Biochemist: This site on a DUF493 domain-containing protein from Marinilabiliales mixes greasy strand residues and exposed backbone with lysines and a loop histidine. How does a nanobody cover the nonpolar surface while satisfying the polar groups it takes out of water?

The target is: MASQEYDKLLEKLGENKHWPLLYMFKFIAPNEDGKVKQVVSLLPKNGQISYKHTKNLKFVSITCKVKMPSAQSIVDVSSEINKIKGIIAL

The starting nanobody is: QVQLVESGGGLVQAGGSLRLSCAASGFAGPLNNAYWYRQAPGKEREWVAAIFPDDPDDEYADSVKGRFTISRDNAKNTVYLQMNSLKPEDTAVYYCYVFNGGDYWGQGTQVTVSA

The two are predicted to dock like this:
Amino acid sequence: MASQEYDKLLEKLGENKHWPLLYMFKFIAPNEDGKVKQVVSLLPKNGQISYKHTKNLKFVSITCKVKMPSAQSIVDVSSEINKIKGIIAL
Amino acid sequence: QVQLVESGGGLVQAGGSLRLSCAASGFAGPLNNAYWYRQAPGKEREWVAAIFPDDPDDEYADSVKGRFTISRDNAKNTVYLQMNSLKPEDTAVYYCYVFNGGDYWGQGTQVTVSA
Repeated sequence: MASQEYDKLLEKLGENKHWPLLYMFKFIAPNEDGKVKQVVSLLPKNGQISYKHTKNLKFVSITCKVKMPSAQSIVDVSSEINKIKGIIAL
Repeated sequence: QVQLVESGGGLVQAGGSLRLSCAASGFAGPLNNAYWYRQAPGKEREWVAAIFPDDPDDEYADSVKGRFTISRDNAKNTVYLQMNSLKPEDTAVYYCYVFNGGDYWGQGTQVTVSA
């Protein structure tokens, strides 16, 4: 857990120089047309999306590798997708 | 309480190799996306490499492709940077970075490559 004192101040003094950040989102969804489509619809449109099914075909691992402009942008995508019932964020 | 600590830097002649380590502590689980950055004197911090969980396609800056390899040991919560065929232009402070709801940086480790 990050320190709240000087670590946050030092971050502000040098912040934002590492953005945009190449980030990979990973979600596990039930293999149902509605669920997978809902997740994909909320991912950044310019992302490189990949799928991997489980052997029994009941779940899909969805990854999206994409440059994200800020910490908030990552949080926003994740929180919208986490509203979908049955989705596990990794 | 989350900490990233780099080690393994030092002085090496051009053509040599070094292995940097980034030991992570205070994370609840395995490391997620992890990164190496570097900053040479008088220059801005620049991205070097990225590693993603369960993804075989590590990413590298063009200037280090084929010479550097990022890797991880999840049992030790440690990320590595194997640096081969080092050049004087690789001289920099190397920083480990993780995003985990916030920015986490190590303190950096100095790498100096002499001609």

Structural biologist: We can take it change by change. Every structure and binding outcome here is a computer prediction, with nothing measured. Each design alters the template, meaning the best nanobody so far, and numbering is sequential along each chain, not by an antibody scheme.

Biochemist: Where does p.Tyr35Phe belong: stronger binder, weaker binder or no different?

Structural biologist: A much weaker binder, by prediction. In CDR1, the nanobody's Tyr35 lies against target Leu21 and Leu22 and hydrogen bonds to the Leu22 backbone. With phenylalanine, no reliable complex emerges. Only the hydroxyl is removed, which suggests that this hydrogen bond is an anchor.

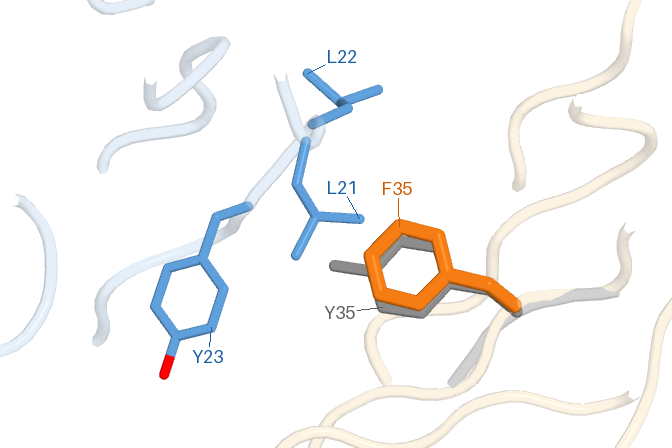
The p.Tyr35Phe change is overlaid on the template's pose, with the old side chain gray, the new one orange and target Leu21, Leu22 and Tyr23 blue. Here and below, any dashes link polar atoms that lie close in one sampled model; the text goes by what most predictions agree on, which may be fewer bonds.

Biochemist: What is the net effect of p.Asn32Gly?

Structural biologist: A net gain in predicted binding. Asn32 in CDR1 only grazes target Leu90, glycine makes no lasting contact, and binder Phe99 loses its contact with target Tyr23. The contacts don't explain the gain, though glycine may let the loop bend more comfortably. This design becomes the template.

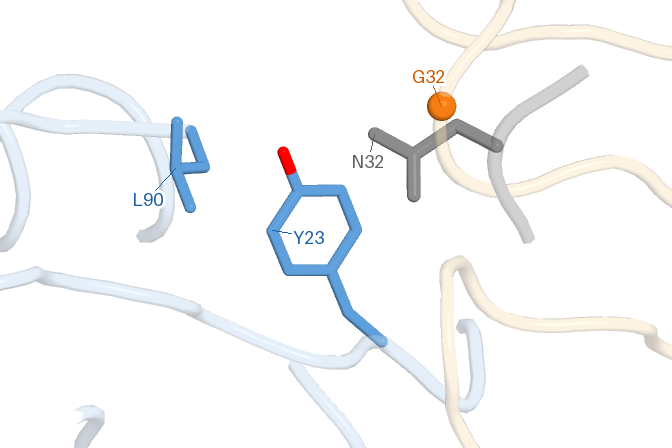
The p.Asn32Gly change is shown with target Tyr23 and Leu90.

Biochemist: Does p.Phe52Thr with p.Asp55Asn make a weaker or stronger partner?

Structural biologist: Weaker, the prediction suggests. In CDR2, Phe52 spreads across target Leu22, Tyr23, Met24 and Lys65, whereas threonine reaches only Met24. Binder residue 55 trades its Met24 contact and Lys65 salt bridge for a backbone hydrogen bond to target Lys26, and the nanobody shifts. Lost nonpolar coverage or lost charge could be responsible.

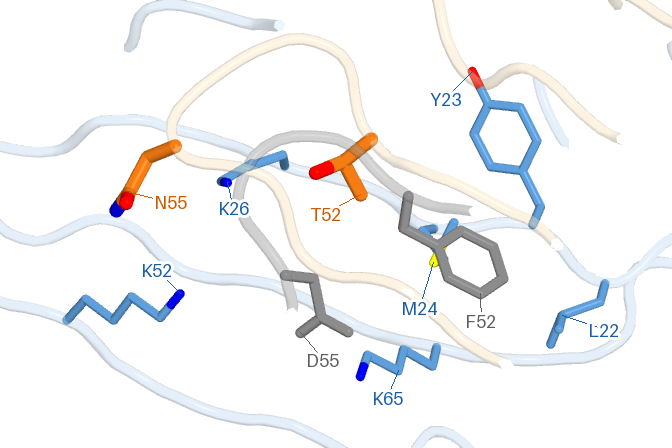
The p.Phe52Thr and p.Asp55Asn changes appear with target residues including Met24, Lys26 and Lys65.

Biochemist: Would you expect p.Phe52Trp with p.Asp54Thr to loosen the hold?

Structural biologist: Yes, the modelled hold loosens greatly, leaving no trustworthy placement. Tryptophan may be too bulky for the spot that binder Phe52 occupies, and threonine cannot reproduce the salt bridge from binder Asp54 to target Lys26. This design cannot separate those effects.

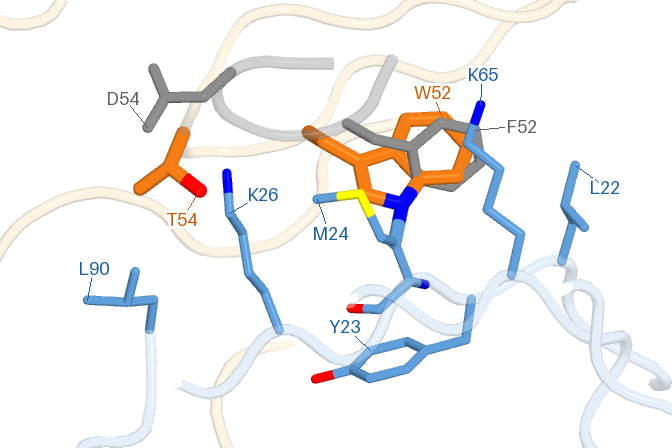
The p.Phe52Trp and p.Asp54Thr changes appear with target residues including Tyr23, Met24 and Lys26.

Biochemist: Should p.Tyr97Asp count as a gain-of-binding change?

Structural biologist: No, it is predicted to lose binding heavily. Tyr97 in CDR3 hydrogen bonds to target His18 and rests against both His18 and Leu21. The aspartate design finds no convincing fit, plausibly because a short, charged side chain covers little and is costly to bury beside leucine.

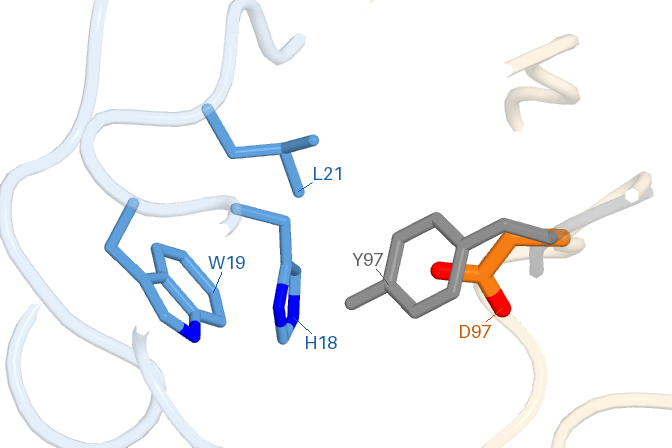
The p.Tyr97Asp change is overlaid on the template's pose beside target His18, Trp19 and Leu21.

Biochemist: Compared with the template, does p.Tyr97Met improve binding?

Structural biologist: No, computed binding declines sharply, and the arrangement becomes uncertain. Methionine is nonpolar but has neither the flat ring nor the hydroxyl that tyrosine offers target His18. Greasiness alone seems insufficient here.

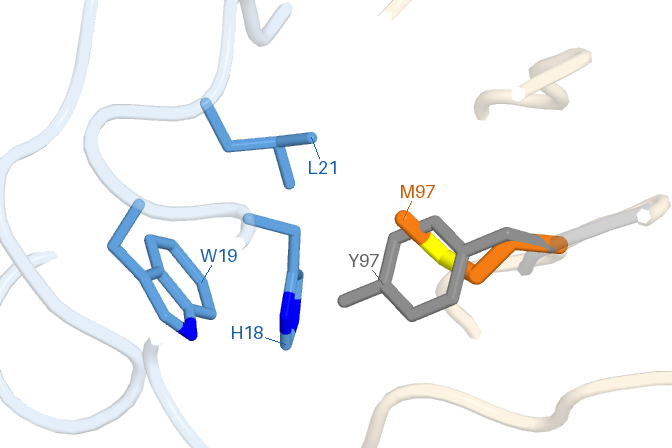
The p.Tyr97Met change is overlaid on the template's pose beside target His18, Trp19 and Leu21.

Biochemist: How would you class p.Asn33Phe with p.Phe52Asn: stronger, weaker or unchanged?

Structural biologist: Far weaker in the prediction, with no dependable complex. Asn33 in CDR1 touches target Tyr23 and hydrogen bonds to the Met24 backbone. The swap puts a ring where an amide meets backbone, and an amide where a ring covers nonpolar surface, so both may be mismatched.

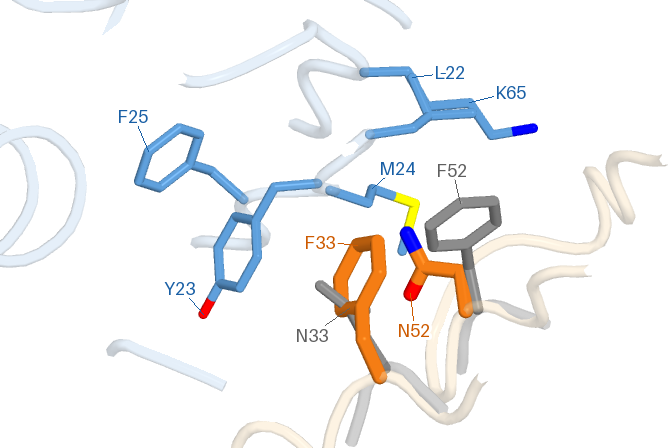
The p.Asn33Phe and p.Phe52Asn changes are overlaid on the template's pose near target Tyr23, Met24 and Phe25.

Biochemist: What does p.Asp54Tyr do to binding on balance?

Structural biologist: No net effect is predicted. This CDR2 position gives up its salt bridge to target Lys26, and the new ring leans on Lys26 and Leu90. Other salt bridges rearrange, with binder Asp55 switching from target Lys65 to target Lys52. Packing may compensate for the lost charge pair. The template keeps aspartate.

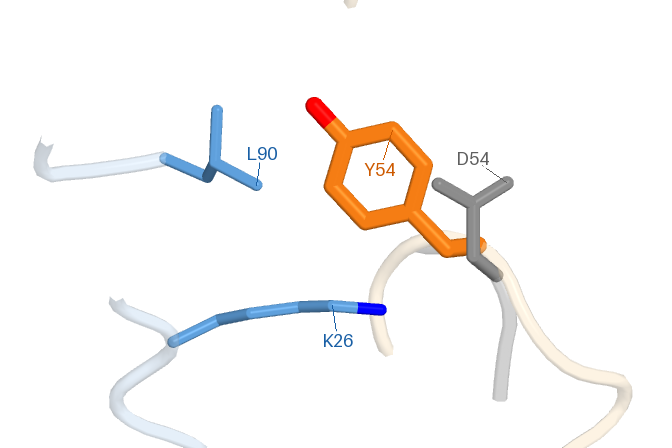
The p.Asp54Tyr change is shown with target Lys26 and Leu90.

Biochemist: Is the design with p.Phe52Val and p.Pro53Thr a weaker or stronger partner?

Structural biologist: Much weaker, it appears from the model, which cannot place it reliably. Valine is nonpolar but probably too short to match phenylalanine's reach over the target strands. Binder Pro53 only brushes target Met24 and Lys26, yet its rigidity may shape CDR2, so either change could matter.

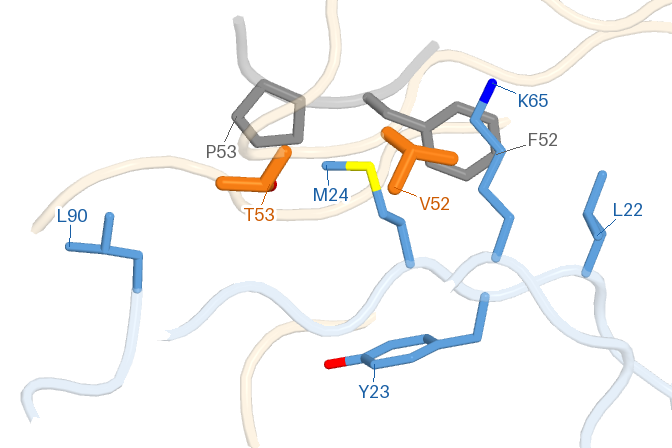
The p.Phe52Val and p.Pro53Thr changes are overlaid on the template's pose near target Leu22, Met24 and Lys65.

Biochemist: Would p.Phe52Asp with p.Pro53Gly loosen the grip?

Structural biologist: Yes, the predicted grip loosens severely, and no clear binding geometry remains. Aspartate might seem suited to target Lys65, but the ring it replaces also covers Leu22, Tyr23 and Met24. Glycine in place of proline may additionally make the loop too floppy.

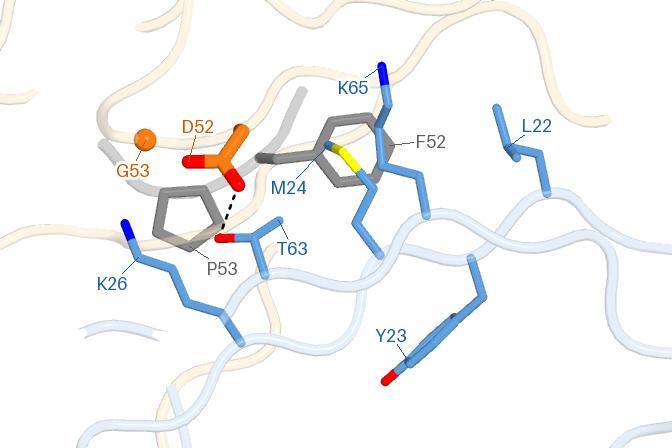
The p.Phe52Asp and p.Pro53Gly changes appear with target residues including Met24, Lys26 and Lys65.

Biochemist: Does p.Asp57Gln qualify as a gain of binding?

Structural biologist: No, it is computed to be neutral. This CDR2 residue hydrogen bonds to target Lys65 through its own backbone, and glutamine does the same, which probably explains why the charge is dispensable. The change is not carried forward.

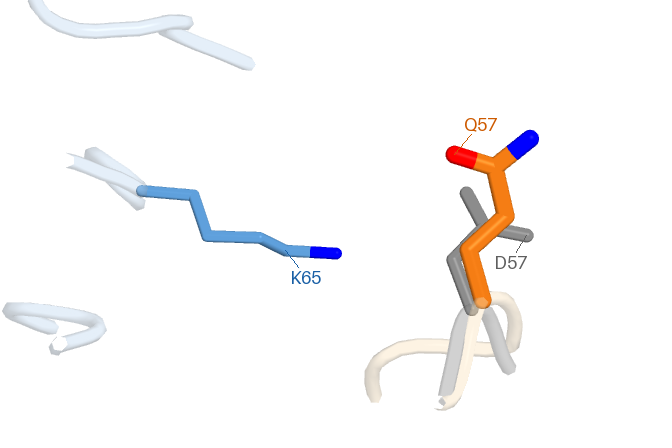
The p.Asp57Gln change is shown with target Lys65.

Biochemist: Does p.Asn33Leu with p.Tyr97Phe improve on the template?

Structural biologist: No, predicted binding falls steeply, without a credible complex. Both changes roughly preserve size but remove hydrogen bonding groups: the amide that meets the target's Met24 backbone and the hydroxyl that meets its His18. Those bonds likely matter, though neither is tested alone here.

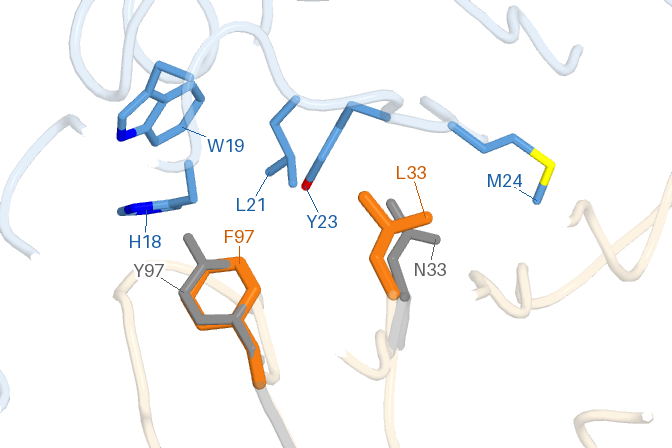
The p.Asn33Leu and p.Tyr97Phe changes are overlaid on the template's pose near target His18, Tyr23 and Met24.

Biochemist: Stronger, weaker or the same: which describes p.Asn33Ile with p.Phe52Met?

Structural biologist: Weaker by a wide margin, as modelled, and its position on the target is unresolved. Isoleucine's side chain cannot hydrogen bond to the target's Met24 backbone, and flexible methionine may be a poor substitute for a flat ring against the strands. Their shares of the loss are unknown.

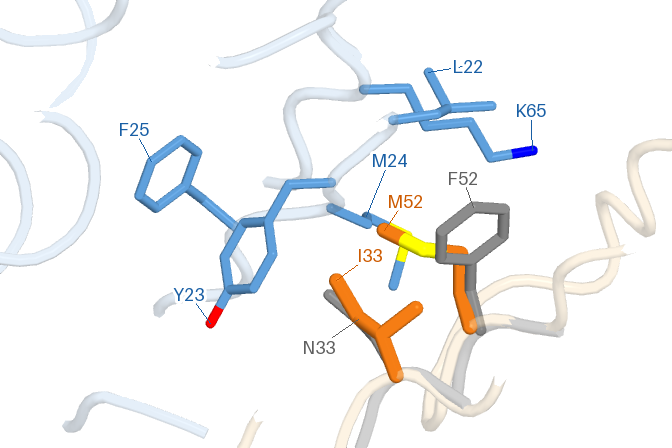
The p.Asn33Ile and p.Phe52Met changes are overlaid on the template's pose near target Tyr23, Met24 and Lys65.

Biochemist: What is the overall effect of p.Phe99Leu?

Structural biologist: A large net loss in predicted binding. Phe99 in CDR3 nestles against target Trp19 and the helix residues Ala71 and Ile74. Leucine yields no well-defined complex, suggesting that this nonpolar patch needs the breadth of an aromatic ring.

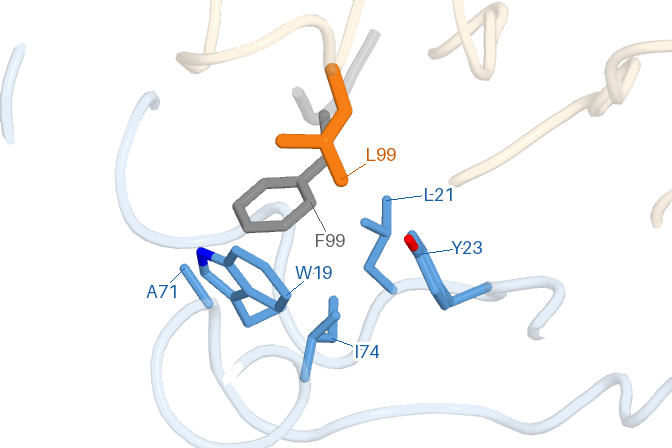
The p.Phe99Leu change appears with target residues including Trp19, Ala71 and Ile74.

Biochemist: Do p.Leu31Ile and p.Asp57Ser together give a weaker or stronger partner?

Structural biologist: Stronger, according to the prediction. Residue 31 in CDR1 makes no persistent contact either way. Binder Ser57 loses the backbone hydrogen bond to target Lys65 and merely skims it and Met24. Nearby, binder Pro53 settles against target Met24 and Lys26, and binder Asp54 against Met24, while Asp55 lets go of Met24 and Lys65. That repacking of CDR2 may explain the gain, but neither change can be credited alone. Both enter the template.

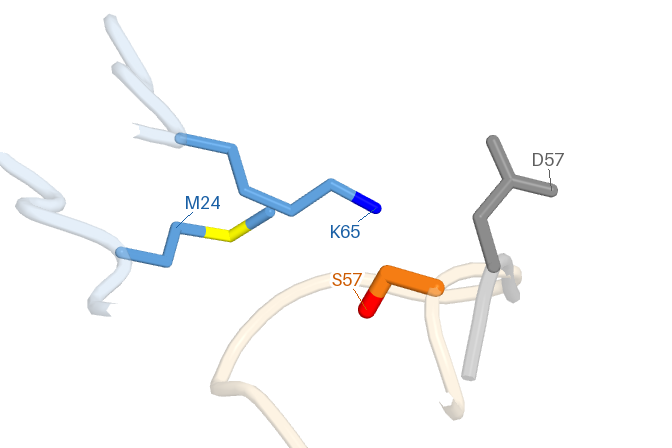
The p.Asp57Ser change is shown with target Met24 and Lys65.

Biochemist: Would you expect p.Tyr35Asp with p.Phe52Leu to slacken the hold?

Structural biologist: Yes, the computed hold slackens drastically, with no reliable placement. Aspartate is probably too short to replace tyrosine against target Leu21 and the Leu22 backbone, and leucine offers the strands less surface than phenylalanine. Either could account for the loss.

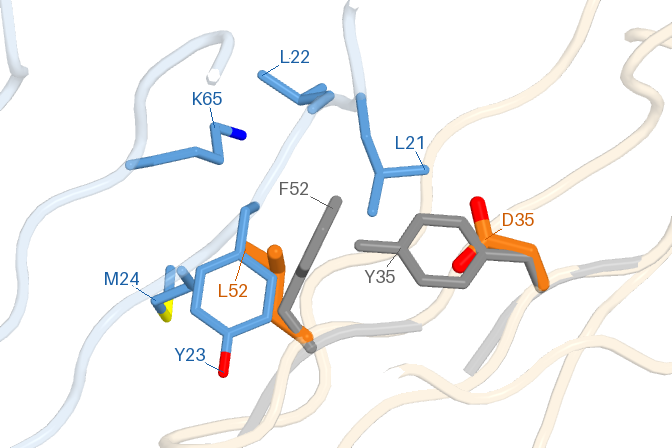
The p.Tyr35Asp and p.Phe52Leu changes are overlaid on the template's pose near target Leu21, Leu22 and Met24.

Biochemist: Is p.Ser57Thr a gain-of-binding change?

Structural biologist: No, predicted binding is about level. Where serine lightly touches target Met24 and Lys65, threonine restores the backbone hydrogen bond to Lys65. That bond therefore seems to add little, and serine stays in the template.

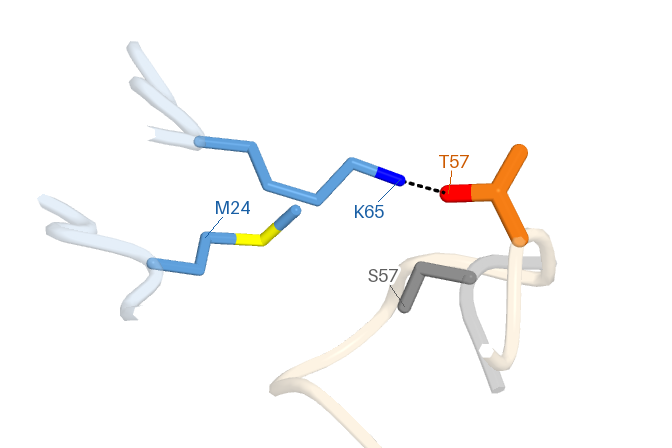
The p.Ser57Thr change is shown with target Met24 and Lys65.

Biochemist: Relative to the template, is binding improved by p.Pro53Val?

Structural biologist: No, it is predicted to decline greatly. The template's Pro53 presses on target Met24 and Lys26, and valine gives no convincing complex. Since valine is also small and nonpolar, I infer that proline's ring and its restraint on the backbone matter, perhaps by positioning binder Phe52.

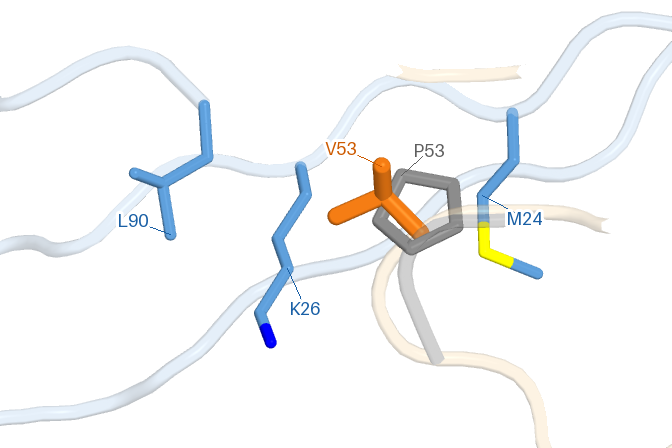
The p.Pro53Val change is overlaid on the template's pose beside target Met24, Lys26 and Leu90.

Biochemist: Which design comes out best overall?

Structural biologist: The one carrying p.Leu31Ile, p.Asn32Gly and p.Asp57Ser. Its predicted binding is far better than the starting nanobody's, although confidence in the modelled interface is only moderate.

Its sequence is: QVQLVESGGGLVQAGGSLRLSCAASGFAGPIGNAYWYRQAPGKEREWVAAIFPDDPSDEYADSVKGRFTISRDNAKNTVYLQMNSLKPEDTAVYYCYVFNGGDYWGQGTQVTVSA

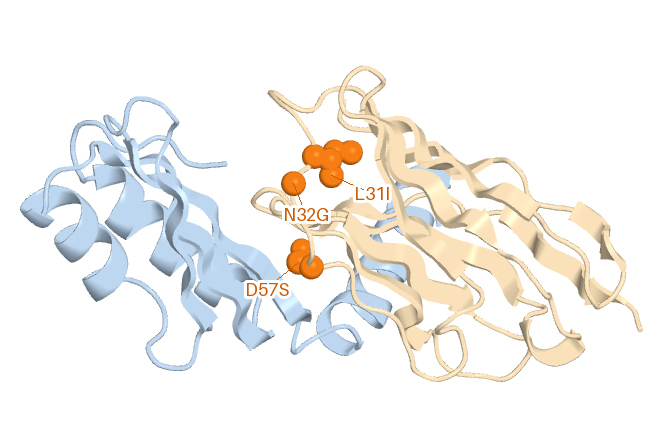
The whole final complex is shown with the target pale blue, the binder pale orange and the side chains that differ from the start as orange spheres.

Biochemist: So what does this target want from a binder?

Structural biologist: The predictions favor an aromatic core with well-placed hydrogen bonds. Single changes make the clearest case for binder Tyr35, whose hydroxyl reaches the target's Leu22 backbone, Tyr97 against target His18 and Leu21, Phe99 between target Trp19 and the helix, and Pro53 over target Met24 and Lys26. They also favor binder Phe52 across the strands and the Asn33 amide at the target's Met24 backbone, though these are only ever changed alongside another residue.

Around that core, the modelled complex pairs acids with lysines: binder Glu44 with target Lys17, binder Asp54 with target Lys26 and Lys52, and binder Glu59 with target Lys65. Binder Tyr37, Asp103 and Trp105 help enclose target His18. Of these supporting positions only 54 is varied, and it tolerates tyrosine.

The predictions argue against stripping the core's hydrogen bonding groups, replacing its rings with aliphatic or charged side chains, or giving up the proline. They favor keeping that core intact and tuning its edges, where the gains come with glycine at binder position 32 and with isoleucine at 31 paired with serine at 57.